User: What surface does this nanobody cover on Listeria Lmo0474?

Target: MQNDMYNNIRLSVIQLIDSKKENLKENNIKLTIIKNEKDGYVVELDNDKCMAEIVVEEPTYTPYRYISFEVVSLMDGKVKIIYSWYDDETSQWSDIEKELNKGIQFLNNFKTMEQ

Starting nanobody: QVQLVETGGGLVQPGGSLRLSCTASGFILPFNFMNWVRQAPGKGLEWLSGITKYGSRTYYADSVKGRFTISRDNAKNTLYLQMNSLQPDDTAVYFCAKLKPDYDDYDDYDIAILYWGQGTQVTVSS

Modelled complex:
Amino acid sequence: MQNDMYNNIRLSVIQLIDSKKENLKENNIKLTIIKNEKDGYVVELDNDKCMAEIVVEEPTYTPYRYISFEVVSLMDGKVKIIYSWYDDETSQWSDIEKELNKGIQFLNNFKTMEQ
Amino acid sequence: QVQLVETGGGLVQPGGSLRLSCTASGFILPFNFMNWVRQAPGKGLEWLSGITKYGSRTYYADSVKGRFTISRDNAKNTLYLQMNSLQPDDTAVYFCAKLKPDYDDYDDYDIAILYWGQGTQVTVSS
């Protein structure tokens, strides 16, 4: 069964990520496309300090509607989630774009929480 | 209502192996980045391993690297931990866990957990 809202959001996320390729490269963030199919778009963003996973799918059994975004710190041999966002039925494209940009900004500007 | 259920623990001799499983009961949660942690008697939580949703990346604490292997089967909504060459200091309750973000106060790097199960006991002794 076709879901036009899901398809539109998936394609919009693909376009947003594609528009960021130069900026990601300039910030030494490696972009890896894990999946790019009608049933899902999965990318990983990676630098020396952290890794992010953006998942866009139409899941059957998830607490998110279409989008999961998690940023994981890899510092000092420890793994810690430093950002996460999940969409829901109230999320509009402007919310999705804002949270994707915010999470990527965490990746660009991540600092060690040494004190 | 969602619960994570760990199975596969037990009593094993040093050098032995066990395979732990973690499955959601009730509503099935999507396990994006998922983890194994353990708690030995009288000690705090220790993070052991993590895996991305599609298994493209796996991570291990130094204490278990080379001996433990994390894997997952998304079709079964199940997370696994293969444990080999078990030693007495691996004795603990083992949990699968979804970590939550910790944006504040990173000075201690304590583990923040959003979901975890009741755990499964692993005892390594002769």

Advisor: It covers a sheet and adjoining loops, where acidic target residues E44, D46, E53, E57 and E70 lie among nonpolar ones such as M51, V72 and I81. All structures and outcomes here are computed rather than measured, so real binding may differ. Numbering is sequential along each chain, without an antibody scheme.

User: Call the best design so far the parent. What does the binder replacement pair P30G+N32R do?

Advisor: Binder P30 in CDR1 rests against target T62, P63 and Y64, while N32 hydrogen-bonds to target S68. The pair ranks worse. Its placement is too uncertain for contacts to explain why.

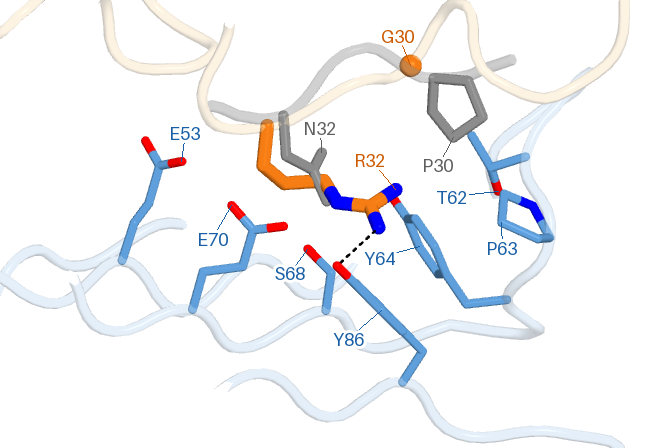
N32R+P30G near target P63, Y64, S68 and E70, with old side chains gray, new ones orange and target residues blue. These views use one predicted model apiece and draw its polar contacts as dashes; some don't hold up in repeat predictions, and the text doesn't count them.

User: And R57K+D107N?

Advisor: R57 in CDR2 forms salt bridges with target E44 and D46; D107 in CDR3 grazes target Q115. Predicted affinity is higher, making this the parent. K57 keeps both bridges and lies against D46, N107 has no lasting contact, and binder F33 gains target M51. Lysine may fit the acidic patch better, though neither replacement is isolated.

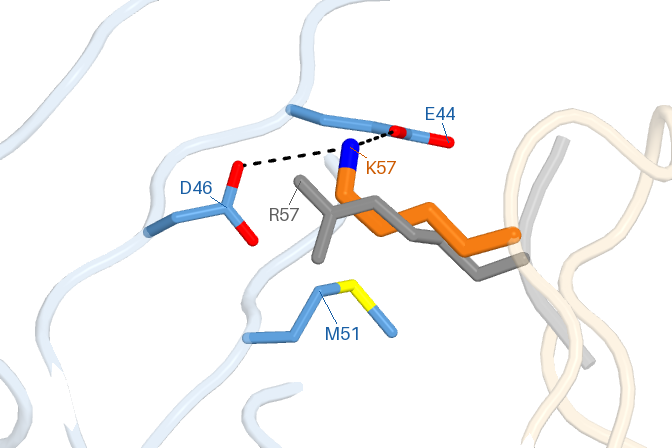
R57K beside target E44, D46 and M51.

User: What about L29Y+F33Y+S56T?

Advisor: L29 brushes target Y61. F33 touches target M51, V72 and V79, its backbone bonding to E70, and S56 hydrogen-bonds to target E44. This round ranks far worse. Y29 stays peripheral and T56 adds target I34, but Y33 loses M51 and V79. Its hydroxyl may suit that nonpolar patch poorly.

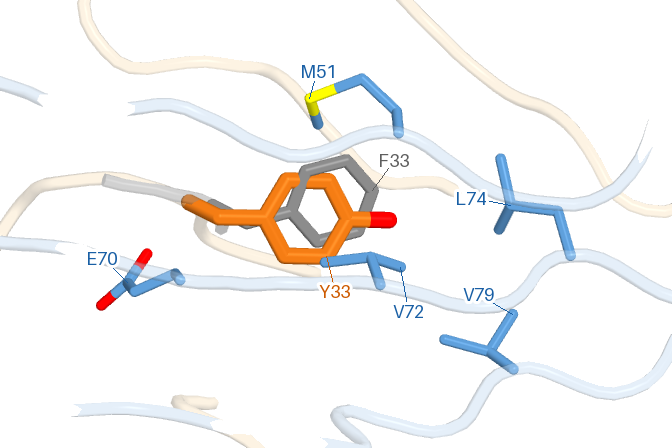
F33Y among target M51, V72 and V79.

User: How does N32L+T52S+Y59F fare?

Advisor: N32 meets target S68 and E70, while CDR2's T52 and Y59 touch target M51 and L74, respectively. Predicted affinity is about unchanged, so the parent stays. L32 spreads across target E53, V55 and S68 through E70, and F59 adds M51. S52 hydrogen-bonds to target E44, which loses its bridge to binder K57. Gains and losses may cancel.

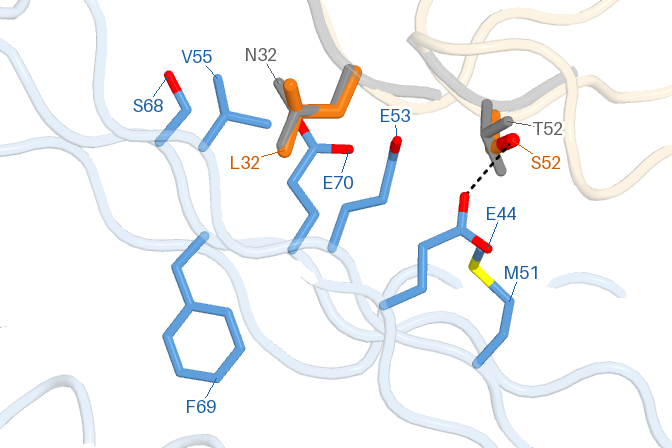
N32L+T52S near target E44, M51, V55 and E70.

User: What of K100P+Y103F+D108G in CDR3?

Advisor: K100 and D108 skim target I81 and K80, while Y103 leans on target I82 and F110. The set is predicted to destabilize the complex. The binder shifts, leaving P100 marginal and F103 and G108 without steady contacts. The missing hydroxyl or an altered loop shape could be responsible.

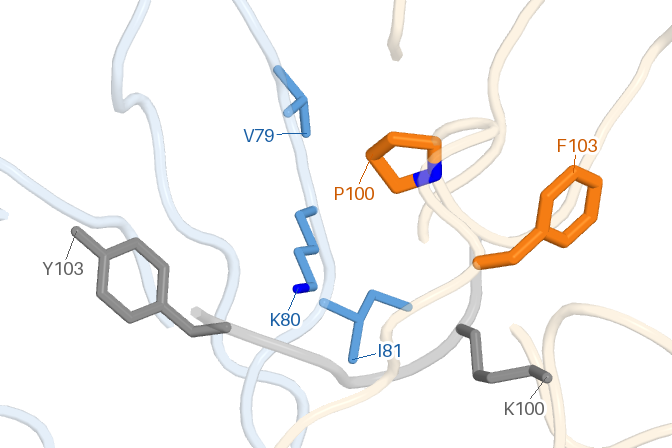
Y103F+K100P near target V79, K80 and I81, with the old binder overlaid on the new pose.

User: And N32T+Y103W?

Advisor: N32 still meets target S68 and E70, and Y103 target I82 and F110. Predicted affinity is lower. T32 touches target V55 and hydrogen-bonds to E70 instead of S68. W103 hardly reaches I82, a loss that may outweigh binder Y106 gaining target F110 and E114.

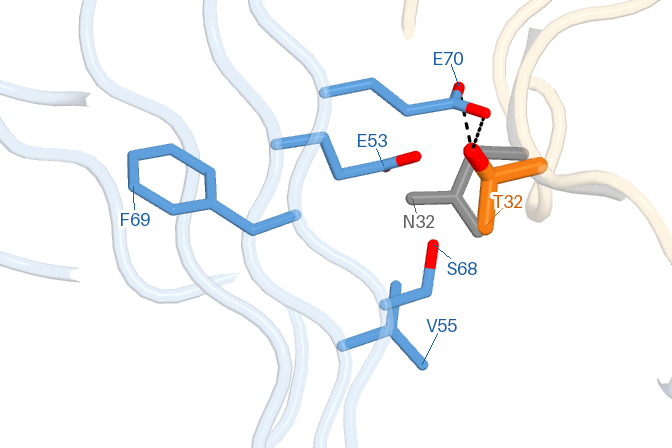
N32T beside target V55, S68 and E70.

User: What happens with F27L+P30G+D104G?

Advisor: All three make only glancing target contacts in the parent: F27 with Y61, P30 with Y61 and Y64, D104 with K80. The variant ranks better and becomes the parent. L27 settles against target Y61, T62 and P63, while both glycines remain peripheral. Binder F31 gains target Y86, S56 gains target I34, and N32's backbone bonds to target E70. A smaller side chain and freer backbone may help CDR1 seat itself.

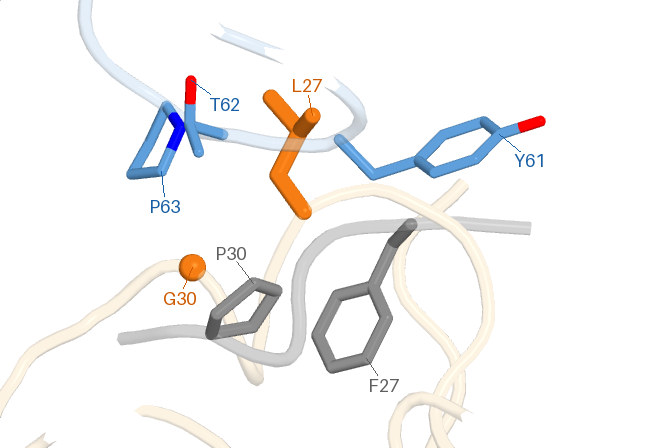
P30G+F27L beside target Y61, T62 and P63.

User: How about N32D+Y106R?

Advisor: N32 now hydrogen-bonds with target E53, S68 and E70; Y106 grazes target K80. Predicted affinity is much lower. D32 bonds to target Y64 and S68 but brings negative charge near E70, so repulsion is a likely cause. R106 only brushes target M113.

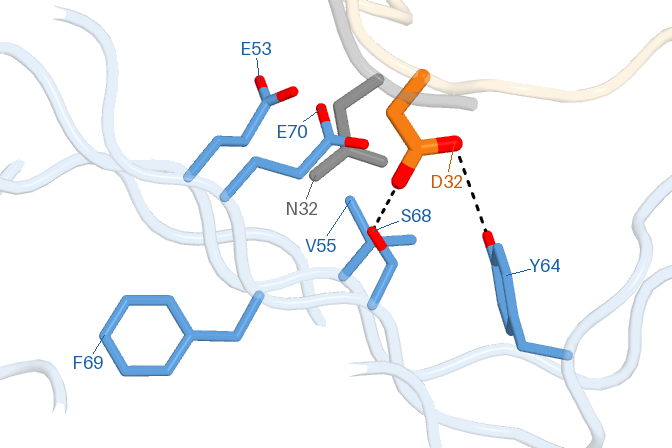
N32D among target E53, Y64, S68 and E70.

User: And G26L+T52D+Y103N?

Advisor: G26 skims target Y61, T52 touches target M51, and Y103 lies against target I82 and Y83. Together the replacements are predicted to destabilize the complex greatly. L26 rests on Y61, but N103 keeps only faint contacts, D52 approaches target E44 and E53, and binder K57 loses its E44 bridge. Charge repulsion and lost aromatic packing may both contribute.

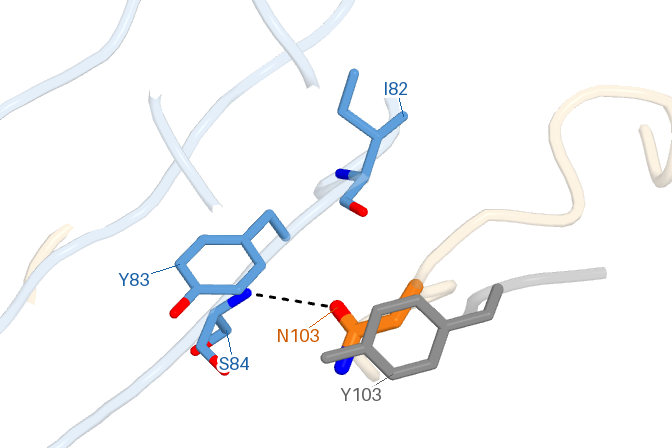
Y103N near target I82, Y83 and S84, with the old binder overlaid on the new pose.

User: What does F31M+N32D+L99Y do?

Advisor: F31 touches target P63 and Y86, N32 has its hydrogen bonds, and L99 covers target V79 and I81. The result ranks far worse. In a shifted pose, M31 meets target T62 instead, Y99 keeps only I81, and D32 again sits near target E70. Repulsion plausibly compounds the lost packing.

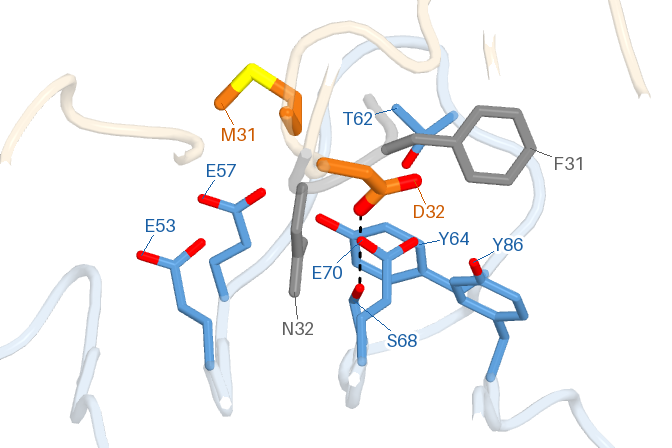
N32D+F31M near target T62, S68, E70 and Y86.

User: What about G30A+T52R?

Advisor: G30 lightly touches the target loop from Y61 to Y64, and T52 rests on target M51. Predicted affinity is far lower, although R52 forms salt bridges with target E44 and D46. A30 makes no steady contact, and binder L27 and F31 both lose target P63. The new bridges don't explain the outcome; arginine's bulk or a loosened CDR1 might.

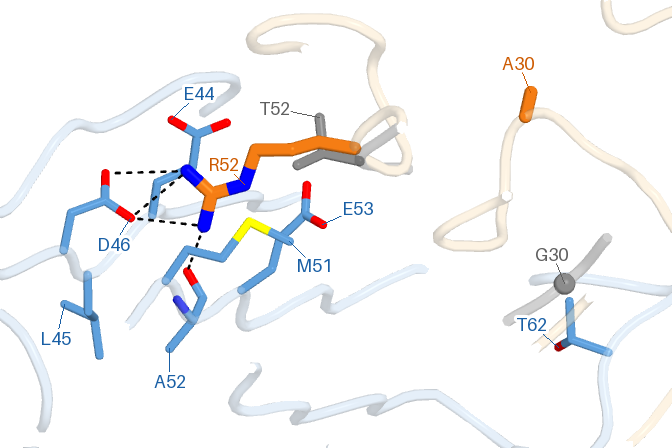
T52R+G30A near target E44, D46, M51 and T62.

User: And G30N+N107Y?

Advisor: G30 skims that same loop, and N107 has no steady partner. This round ranks about level with the parent, which stays. N30 remains peripheral and Y107 just reaches target K78. Binder I28 gains target Y61, perhaps offsetting L27's loss of target T62 and P63.

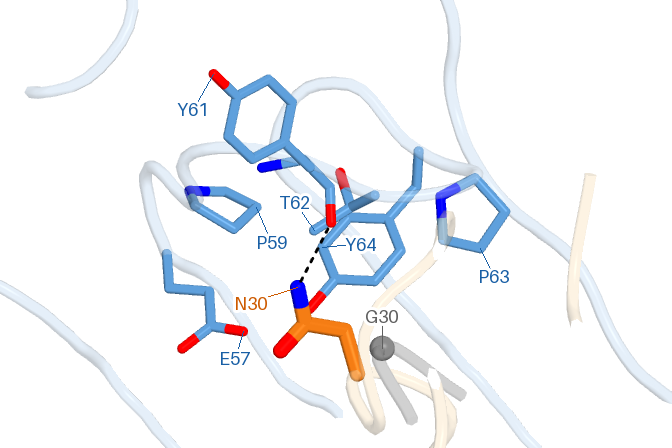
G30N beside target Y61, T62 and Y64.

User: How does N32P+K53R+Y54F fare?

Advisor: N32 bonds with target E53, S68 and E70. K53 bridges to target E57 and also meets E53, V55 and Y64; Y54 touches target V42 and hydrogen-bonds to E57. Predicted affinity is essentially unchanged, and nothing carries forward. P32 sits against target Y64, E70 and Y86, R53 preserves lysine's contacts, and F54 keeps only V42. New packing may balance the lost hydrogen bonds.

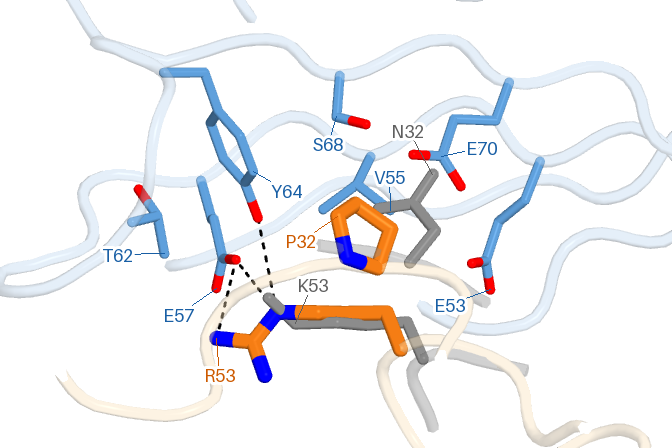
N32P+K53R among target E53, E57, Y64 and E70.

User: What of N32P+P101R+N107D?

Advisor: N32 has those same bonds, P101 touches target I81, and N107 lacks a steady contact. The combination is predicted to stabilize the complex and becomes the parent. P32 nestles among target V55, Y64, S68 and E70. R101 runs along target I81 through Y83 and hydrogen-bonds to I82's backbone, while D107 stays free. Binder K98 also gains a bond to target Y86. Arginine's reach may help, but its effect isn't isolated.

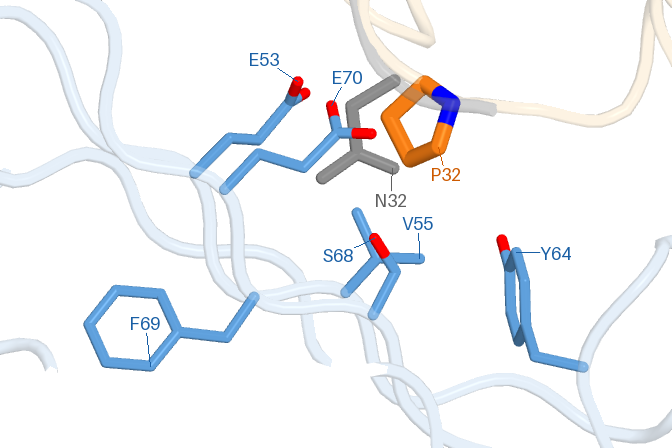
N32P among target V55, Y64, S68 and E70.

User: And L27F+S56G?

Advisor: L27 lies along target Y61 through P63; S56 touches target I34 and hydrogen-bonds to E44. The pair ranks worse. F27 keeps the loop contacts, but G56 loses both partners, and binder Y106 loses bonds to target S73 and K78. Removing serine seems the likelier cause.

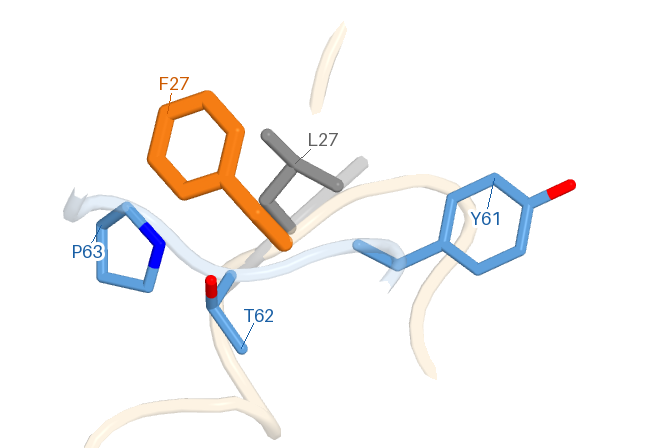
L27F beside target Y61, T62 and P63.

User: Which design ranks best overall?

Advisor: The one carrying F27L+P30G+N32P+R57K+P101R+D104G, with position 107 back to aspartate. It ranks far better than the start, and its interface is confidently predicted.

Its sequence: QVQLVETGGGLVQPGGSLRLSCTASGLILGFPFMNWVRQAPGKGLEWLSGITKYGSKTYYADSVKGRFTISRDNAKNTLYLQMNSLQPDDTAVYFCAKLKRDYGDYDDYDIAILYWGQGTQVTVSS

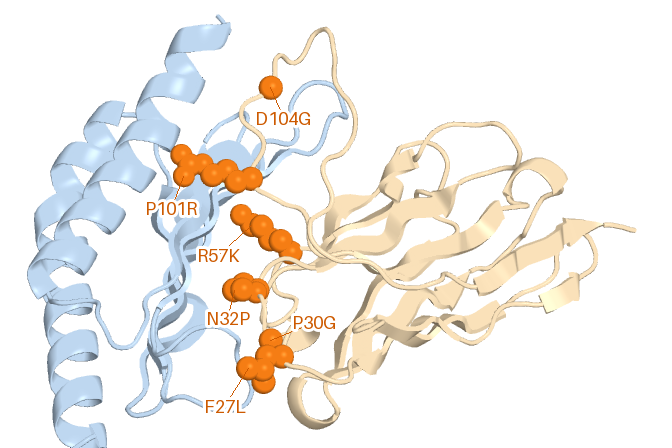
The whole final complex, with the target pale blue, the binder pale orange and side chains that differ from the start as orange spheres.

User: What does this target want from a binder?

Advisor: The predictions favor nonpolar packing from CDR1: L27 and F31 at the target loop around P63, P32 beside target V55 and Y64, and F33 on target M51 and V72. At the acidic sites, they favor binder K57 bridging to E44 and D46, K98 bridging to E70, and the S56 and Y54 hydroxyls bonding to E44 and E57. In CDR3, they favor L99, R101 and D102 along target V79 through Y83, supported by the binder's aromatic Y106 and Y109.

They disfavor aspartate at binder positions 32 and 52, arginine at 52, tyrosine at 33, glycine at 56 and replacing Y103. Because the replacements come in groups, each of these preferences is an inference.